A nanobody against a bacterial tyrosine-type recombinase/integrase

The starting design is a nanobody that lays all three of its complementarity-determining regions (CDRs) against a bacterial tyrosine-type recombinase/integrase. Every structure and outcome described here comes from computation, and none from experiment.

Target sequence: MFDNRKHLTSREVERLLEAIKGSRNAPRDFCLVLLMYRHGLRVSEACRLRLDQVDTKSRQLHVTRLKGGLSTTHPLRGDELRAIQKWLSVRGKLKPESKAFFVSEQKKPLHRSTVNLSRWKSFCPIASAK

Starting nanobody: EVQLQASGGGLVQAGGSLRLSCAASRSISSFGMTGWYRQAPGKQRELVASIVASGTTNYPDSVKGRFAISRDNAENTVYLQMNSLKPEDTAVYYCNTRGFFGPDFWGQGTQVTVSS

Modelled complex:
Amino acid sequence: MFDNRKHLTSREVERLLEAIKGSRNAPRDFCLVLLMYRHGLRVSEACRLRLDQVDTKSRQLHVTRLKGGLSTTHPLRGDELRAIQKWLSVRGKLKPESKAFFVSEQKKPLHRSTVNLSRWKSFCPIASAK
Amino acid sequence: EVQLQASGGGLVQAGGSLRLSCAASRSISSFGMTGWYRQAPGKQRELVASIVASGTTNYPDSVKGRFAISRDNAENTVYLQMNSLKPEDTAVYYCNTRGFFGPDFWGQGTQVTVSS
Repeated sequence: MFDNRKHLTSREVERLLEAIKGSRNAPRDFCLVLLMYRHGLRVSEACRLRLDQVDTKSRQLHVTRLKGGLSTTHPLRGDELRAIQKWLSVRGKLKPESKAFFVSEQKKPLHRSTVNLSRWKSFCPIASAK
Repeated sequence: EVQLQASGGGLVQAGGSLRLSCAASRSISSFGMTGWYRQAPGKQRELVASIVASGTTNYPDSVKGRFAISRDNAENTVYLQMNSLKPEDTAVYYCNTRGFFGPDFWGQGTQVTVSS
């Protein structure tokens, strides 16, 4: 079926990033997609990302892998740092009690259903890779 | 769905080298992470090399400095160069790739045997 793929291509990710810039939760969602794209994060890994895993001073992301993966440290690029800082400014105004890096408008950790492919296609108009 | 074909395994003397290949049916630049795993008899499968879309590579201490992962986007292939091989590197080696927002894809294993 047209658009029944369960993953995005790099071109589709780039279009999603552009589409996000005008959206309600742009700073959060842009940062989320960018980090998932650059660092190969699973949805569950991105939703579980903690504040202490994102080190803006040393410019490092501490990636926790589950199910036999190697937990690693990745460098952060300048555009990632800008996206992180923009999100943290918005996050800081929410004053969430959670230690989760990504939170909802209700100040709770993002649920996987918020970050699933079907929801992104319906919310952010990412065109098929035709 | 992505199909992965791992090849390049074989028998090699300690101190020798092998280069493993993992050919993908779709462009590897479309995926967030590609990795090589190994599993020896009676042991858990372990990651030995990974490369992410940004180009960052990672290795456990057991192989760091001896193994190198690289990718060729034009050929949709990821490589694992294994140097200074030791008998404890003997295992079935598998490649894995992770799509953006999608599931993991696994290749068939290729046997690497390092004799003393």

Residues are numbered sequentially along each chain, without an antibody numbering scheme. CDR1 lies beside the target's N-terminal segment. CDR2 covers target Y37 to H39 and the strand bearing T72 and H74, while the framework rests on target L70. In CDR3, F100 and F101 meet a hydrophobic patch that includes target L8, M36, Y37 and W120, and R98 and D104 form salt bridges with target E45 and R42, respectively. Each candidate carries substitutions in the nanobody and is compared with the parent, the best design up to that point.

The first candidate combines S29F, T56I and F101I, and predicted binding is essentially unchanged. Position 29 loses its backbone hydrogen bond to target S10, and position 56 lets go of target P75. I101 leaves most of the hydrophobic patch, touching target K6 and V43. The nanobody shifts, however, and its F31 settles against target L8, V13 and Y37, which may compensate. The starting design remains the parent.

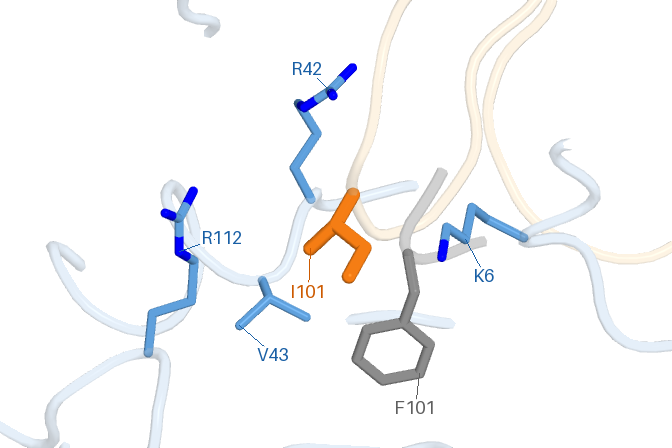
F101I near target K6, R42 and V43, with the old binder laid onto the new pose, the old side chain gray, the new one orange and target residues blue. These views use one predicted model apiece and draw its polar contacts as dashes; the description keeps to bonds found in a majority of the models.

With R98N, F101S and G102L, the modelled interaction gets much weaker. N98 lacks the arginine's salt bridge to target E45 and hydrogen bond to target G40. S101 only grazes the hydrophobic patch, and position 102 loses its backbone bond to target K6. The pose shifts as well. CDR3 seems to lose several supports at once, so no single substitution can be blamed.

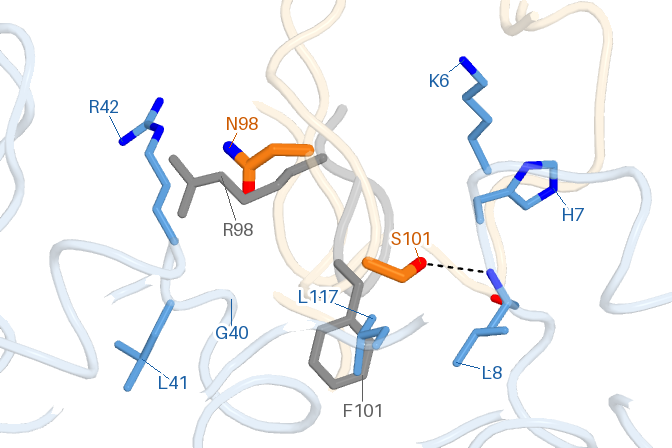
F101S and R98N, with target K6, L8, G40, R42 and L117.

A candidate carrying G32K and D104F is predicted to bind far worse. In the parent, G32 lies close to target Y37, H39 and G40, where a lysine may be hard to fit, and D104 pairs with target R42, as phenylalanine cannot. The candidate cannot be placed reliably on the target, so these explanations rest on the parent's structure alone.

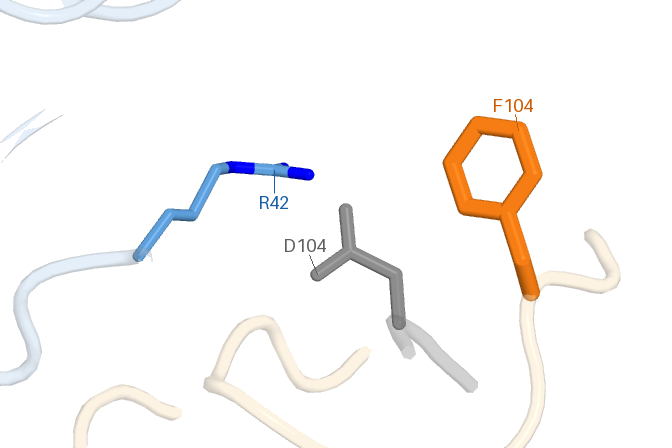
D104F beside target R42, with the candidate laid onto the parent's pose.

G32P is next tried alone, and the predicted effect is positive. Glycine hardly reaches target Y37, whereas proline rests against it. The backbone of binder S29 also moves its hydrogen bond from target S10 to Y37. Proline probably helps by offering the tyrosine a compact nonpolar surface, and perhaps by stiffening CDR1. This candidate becomes the parent.

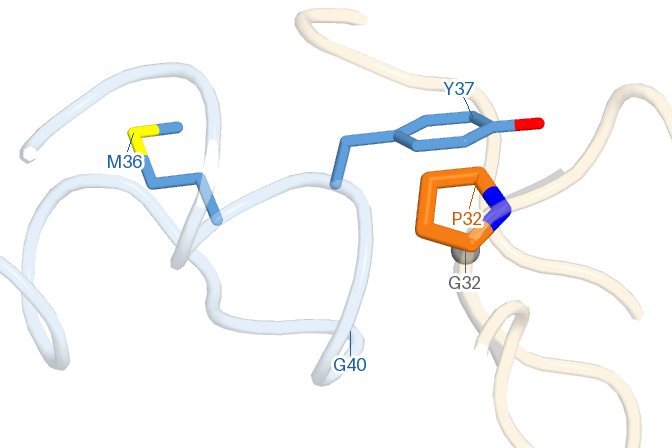
G32P, with target M36, Y37 and G40.

When F31Y, V52L and F101I are introduced, predicted binding is greatly reduced. Y31 gains a hydrogen bond to target H7, and L52 keeps the valine's partners, target H39 and H74. But I101 no longer reaches target L8 or V115, and binder A53 comes away from target Y37 and R38. Since F101I was tolerated in another combination, crowding of CDR2 by the larger leucine is a plausible contributor, though it is not isolated.

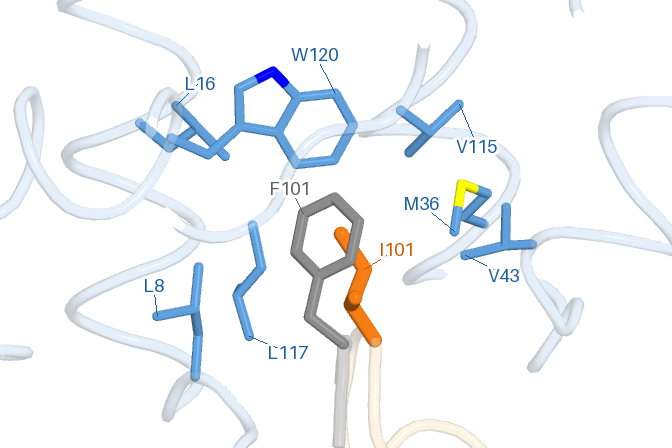
F101I among target L8, M36, V43, V115, L117 and W120.

The candidate with S54A, F100L and P103D is predicted to bind more tightly. A54 gives up the serine's side-chain hydrogen bond but retains the backbone bonds to target R38 and R77. L100 stays on target M36 and Y37 while losing the phenylalanine's other contacts, including a backbone bond to target L8. D103 lies against target K6, as proline did, but brings a complementary charge. That attraction may help, although the contacts, many of them losses, do not clearly explain the gain. All three substitutions are carried forward.

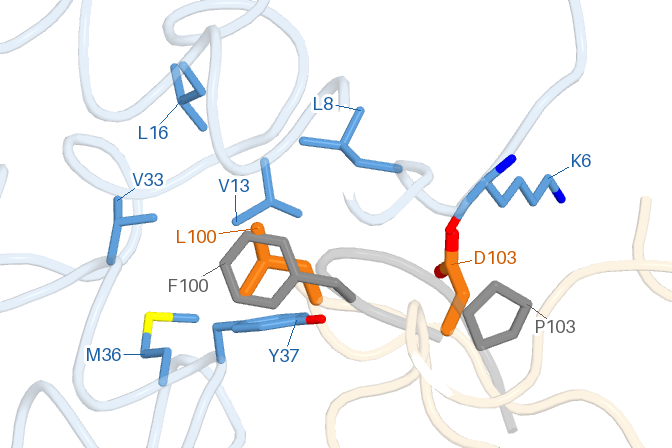
F100L and P103D, with target K6, L8, V13, M36 and Y37.

N58P on its own makes the modelled interaction much weaker. Proline touches target T72 just as asparagine did, so the local contact does not account for the result. Elsewhere in CDR2, V52 parts from target R38 and A53 from target Y37. Proline restricts the backbone and has no amide hydrogen to donate, and here it may distort the structure supporting the loop.

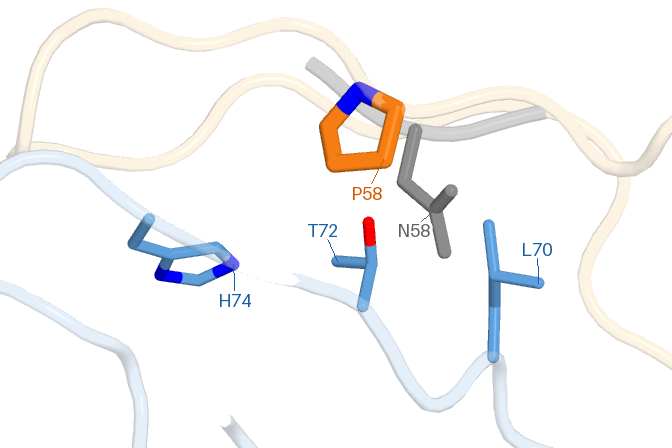
N58P, with target L70, T72 and H74.

With F31Q and N58S together, predicted binding is improved. Q31 stays against target H7 and adds a hydrogen bond to the backbone of target L8, which a phenyl ring cannot make. S58 hydrogen-bonds to target T72 and touches target L70. Both sites appear to suit a well-placed polar group, and the gain comes despite the loss of the salt bridge from binder R98 to target E45. This is the new parent.

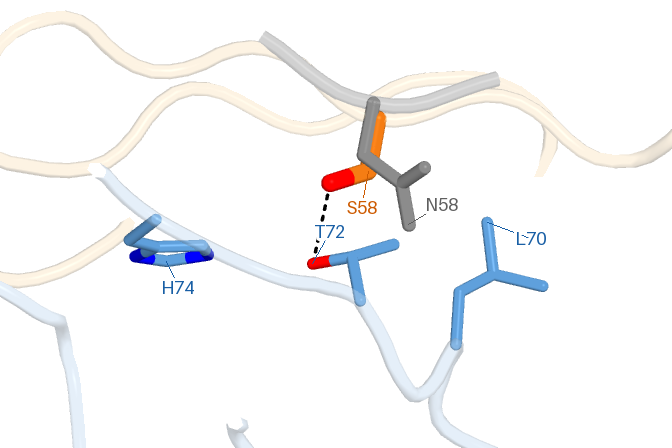
N58S, with target L70, T72 and H74.

P32G paired with M33R has a strongly negative predicted effect. The return to glycine removes the close contact with target Y37, undoing an earlier gain. R33 still lies against target R65, as methionine did, but now brings positive charge near both that residue and target R42. Lost packing and repulsion probably act together.

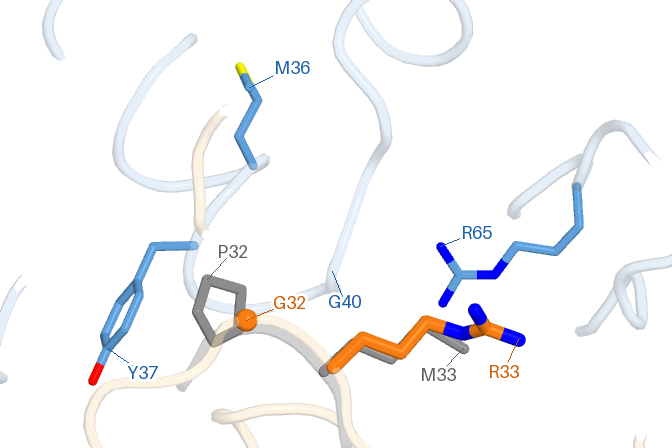
M33R and P32G, with target M36, Y37, G40 and R65.

A candidate bearing Q31F and V52T is predicted to bind more weakly. F31 keeps contact with target H7 but forfeits the hydrogen bond to target L8. T52 gains a bond to the backbone of target R38, yet loses the valine's packing against R38 and target H74. Threonine resembles valine in shape, so this site may prefer a nonpolar surface, although the reversion at 31 could also explain the decline.

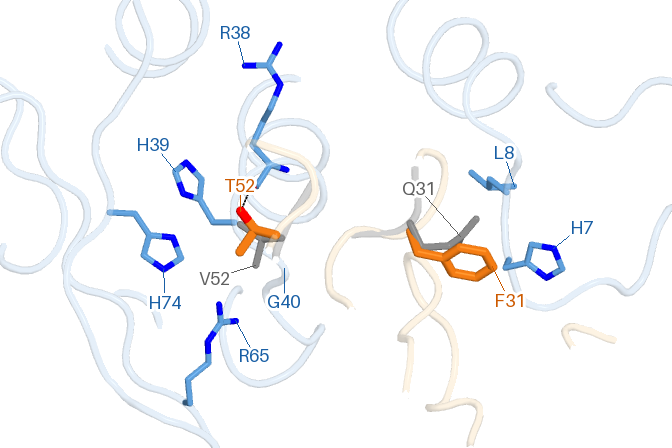
V52T and Q31F, with target H7, L8, R38, H39 and H74.

With T97K and L100G, the nanobody is predicted to bind much worse. T97 is at the margin of the interface, and lysine finds no stable partner there. G100 only skims target M36 and Y37, which leucine covered. The pose shifts, and binder V2 and Q31 both leave target H7. Removing the hydrophobic side chain at 100 is a likely cause, though the lysine may also disturb the base of CDR3.

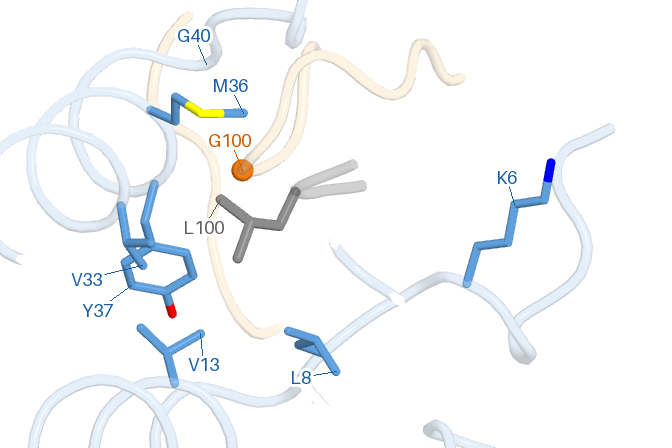
L100G, with target L8, V13, V33, M36 and Y37.

For P32E with S58G, predicted binding is sharply reduced. E32 touches target Y37 and G40, but it replaces a rigid ring with a flexible charged chain that forms no salt bridge. G58 loses both the hydrogen bond to target T72 and the close contact with target L70. The cost may come from shielding an unpaired charge from water, from loosening CDR2, or from both.

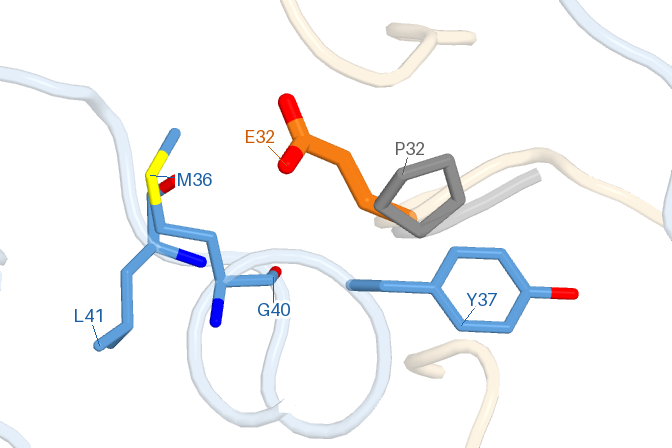
P32E, with target M36, Y37, G40 and L41.

The combination of P32H, G102Q and F105N has a negative predicted effect. H32 lies against target Y37 and G40 and bonds to the backbone of target M36. Q102 picks up contact with target H7 as position 105 loses it. Meanwhile binder S30 and Q31 lose their hydrogen bonds to target Y37 and L8. The same bonds disappear in the candidates with P32G and P32E, suggesting that proline helps hold CDR1 in position.

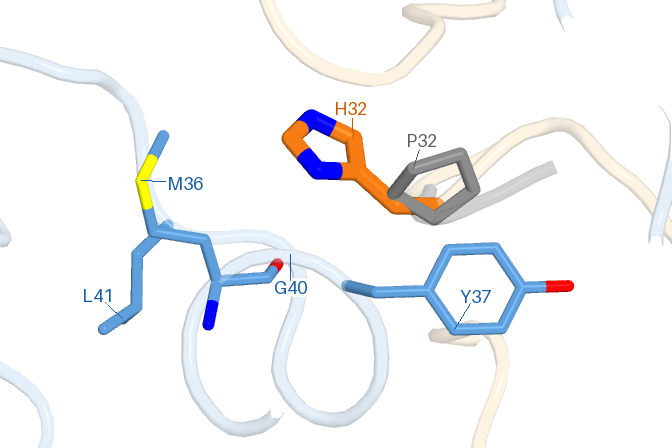
P32H, with target M36, Y37, G40 and L41.

D103G alone leaves predicted binding about the same. The aspartate, which in the current parent forms a salt bridge with target K6, gives way to a glycine whose backbone bonds to target H7. Either the new bond compensates or the salt bridge contributes little, as is common for ion pairs open to water. The parent keeps D103.

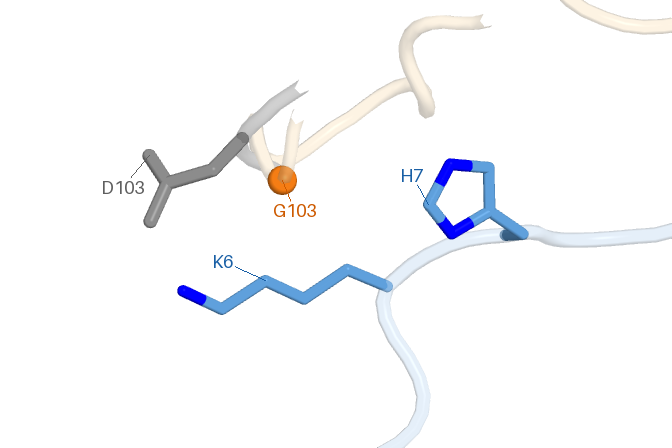
D103G, with target K6 and H7.

With Y59I, F101T and F105L, the modelled interaction is roughly unchanged. Position 59 remains at the fringe of target L70, and L105 only brushes target H7, on which phenylalanine rested. T101 trades target M36 and W120 for L117. Binder L100 now reaches target W120, and binder R98 regains its salt bridge to target E45, which may offset the loss of the rings. The parent is retained.

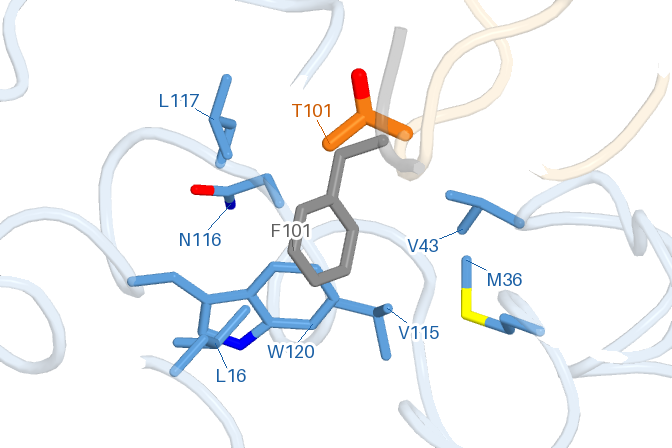
F101T, with target M36, V43, V115, L117 and W120.

The candidate with A54S and S58N, both returns to starting residues, is predicted to bind worse. S54 recovers its side-chain hydrogen bond to the backbone of target R38. N58 bonds to target T72 and H74 but loses the serine's contact with target L70. The contacts do not readily explain the decline, though the added hydrogen bonds may fail to repay the cost of stripping water from the polar groups.

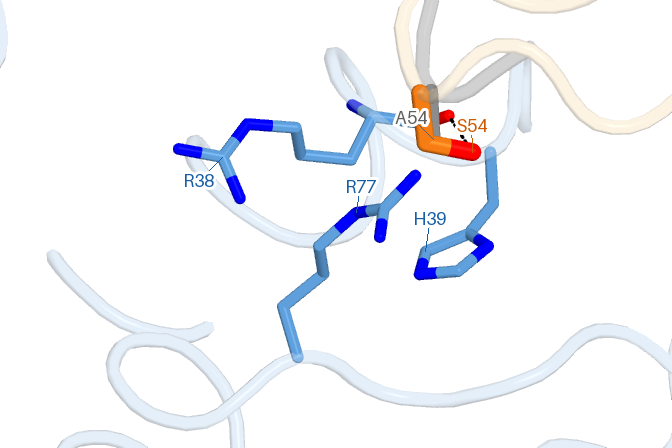
A54S, with target R38, H39 and R77.

The best design overall is therefore the parent carrying F31Q, G32P, S54A, N58S, F100L and P103D. It is predicted to bind far more tightly than the starting nanobody, and its interface is modelled with confidence.

Final nanobody: EVQLQASGGGLVQAGGSLRLSCAASRSISSQPMTGWYRQAPGKQRELVASIVAAGTTSYPDSVKGRFAISRDNAENTVYLQMNSLKPEDTAVYYCNTRGLFGDDFWGQGTQVTVSS

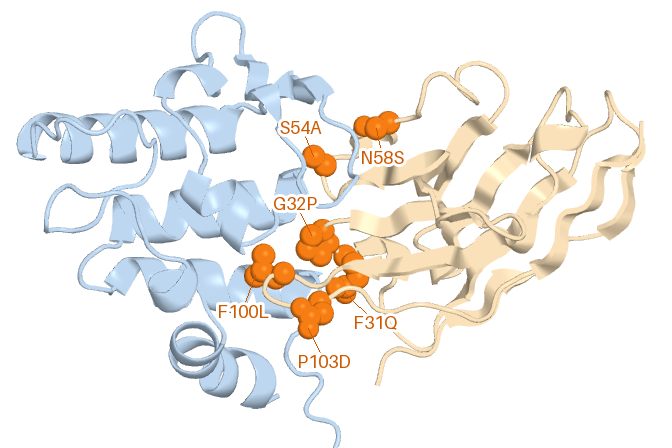
The final complex, with the target pale blue, the binder pale orange and the side chains that differ from the start shown as orange spheres.

The predictions favor a binder that surrounds target M36 to H39 with compact nonpolar side chains. Proline at binder position 32, against target Y37, has the clearest support, since its gain is seen in isolation. Evidence from combined substitutions points to leucine at 100, valine at 52 and alanine at 54, where the backbone supplies the hydrogen bonds. On either side of this core, the favored residues are polar: glutamine at 31 for the backbone of target L8, and serine at 58 for target T72. Binder R98 and D104, both at target R42, seem worth keeping, although neither is changed alone. Position 103 can do without its charge, and 101 can be smaller when other residues cover the hydrophobic patch.

The predictions disfavor proline at binder position 58, along with combinations that replace P32, strip the side chain from 100, or put a positive charge at 33 near target R42 and R65. They also give little reason to add a hydrogen bond at the expense of existing packing.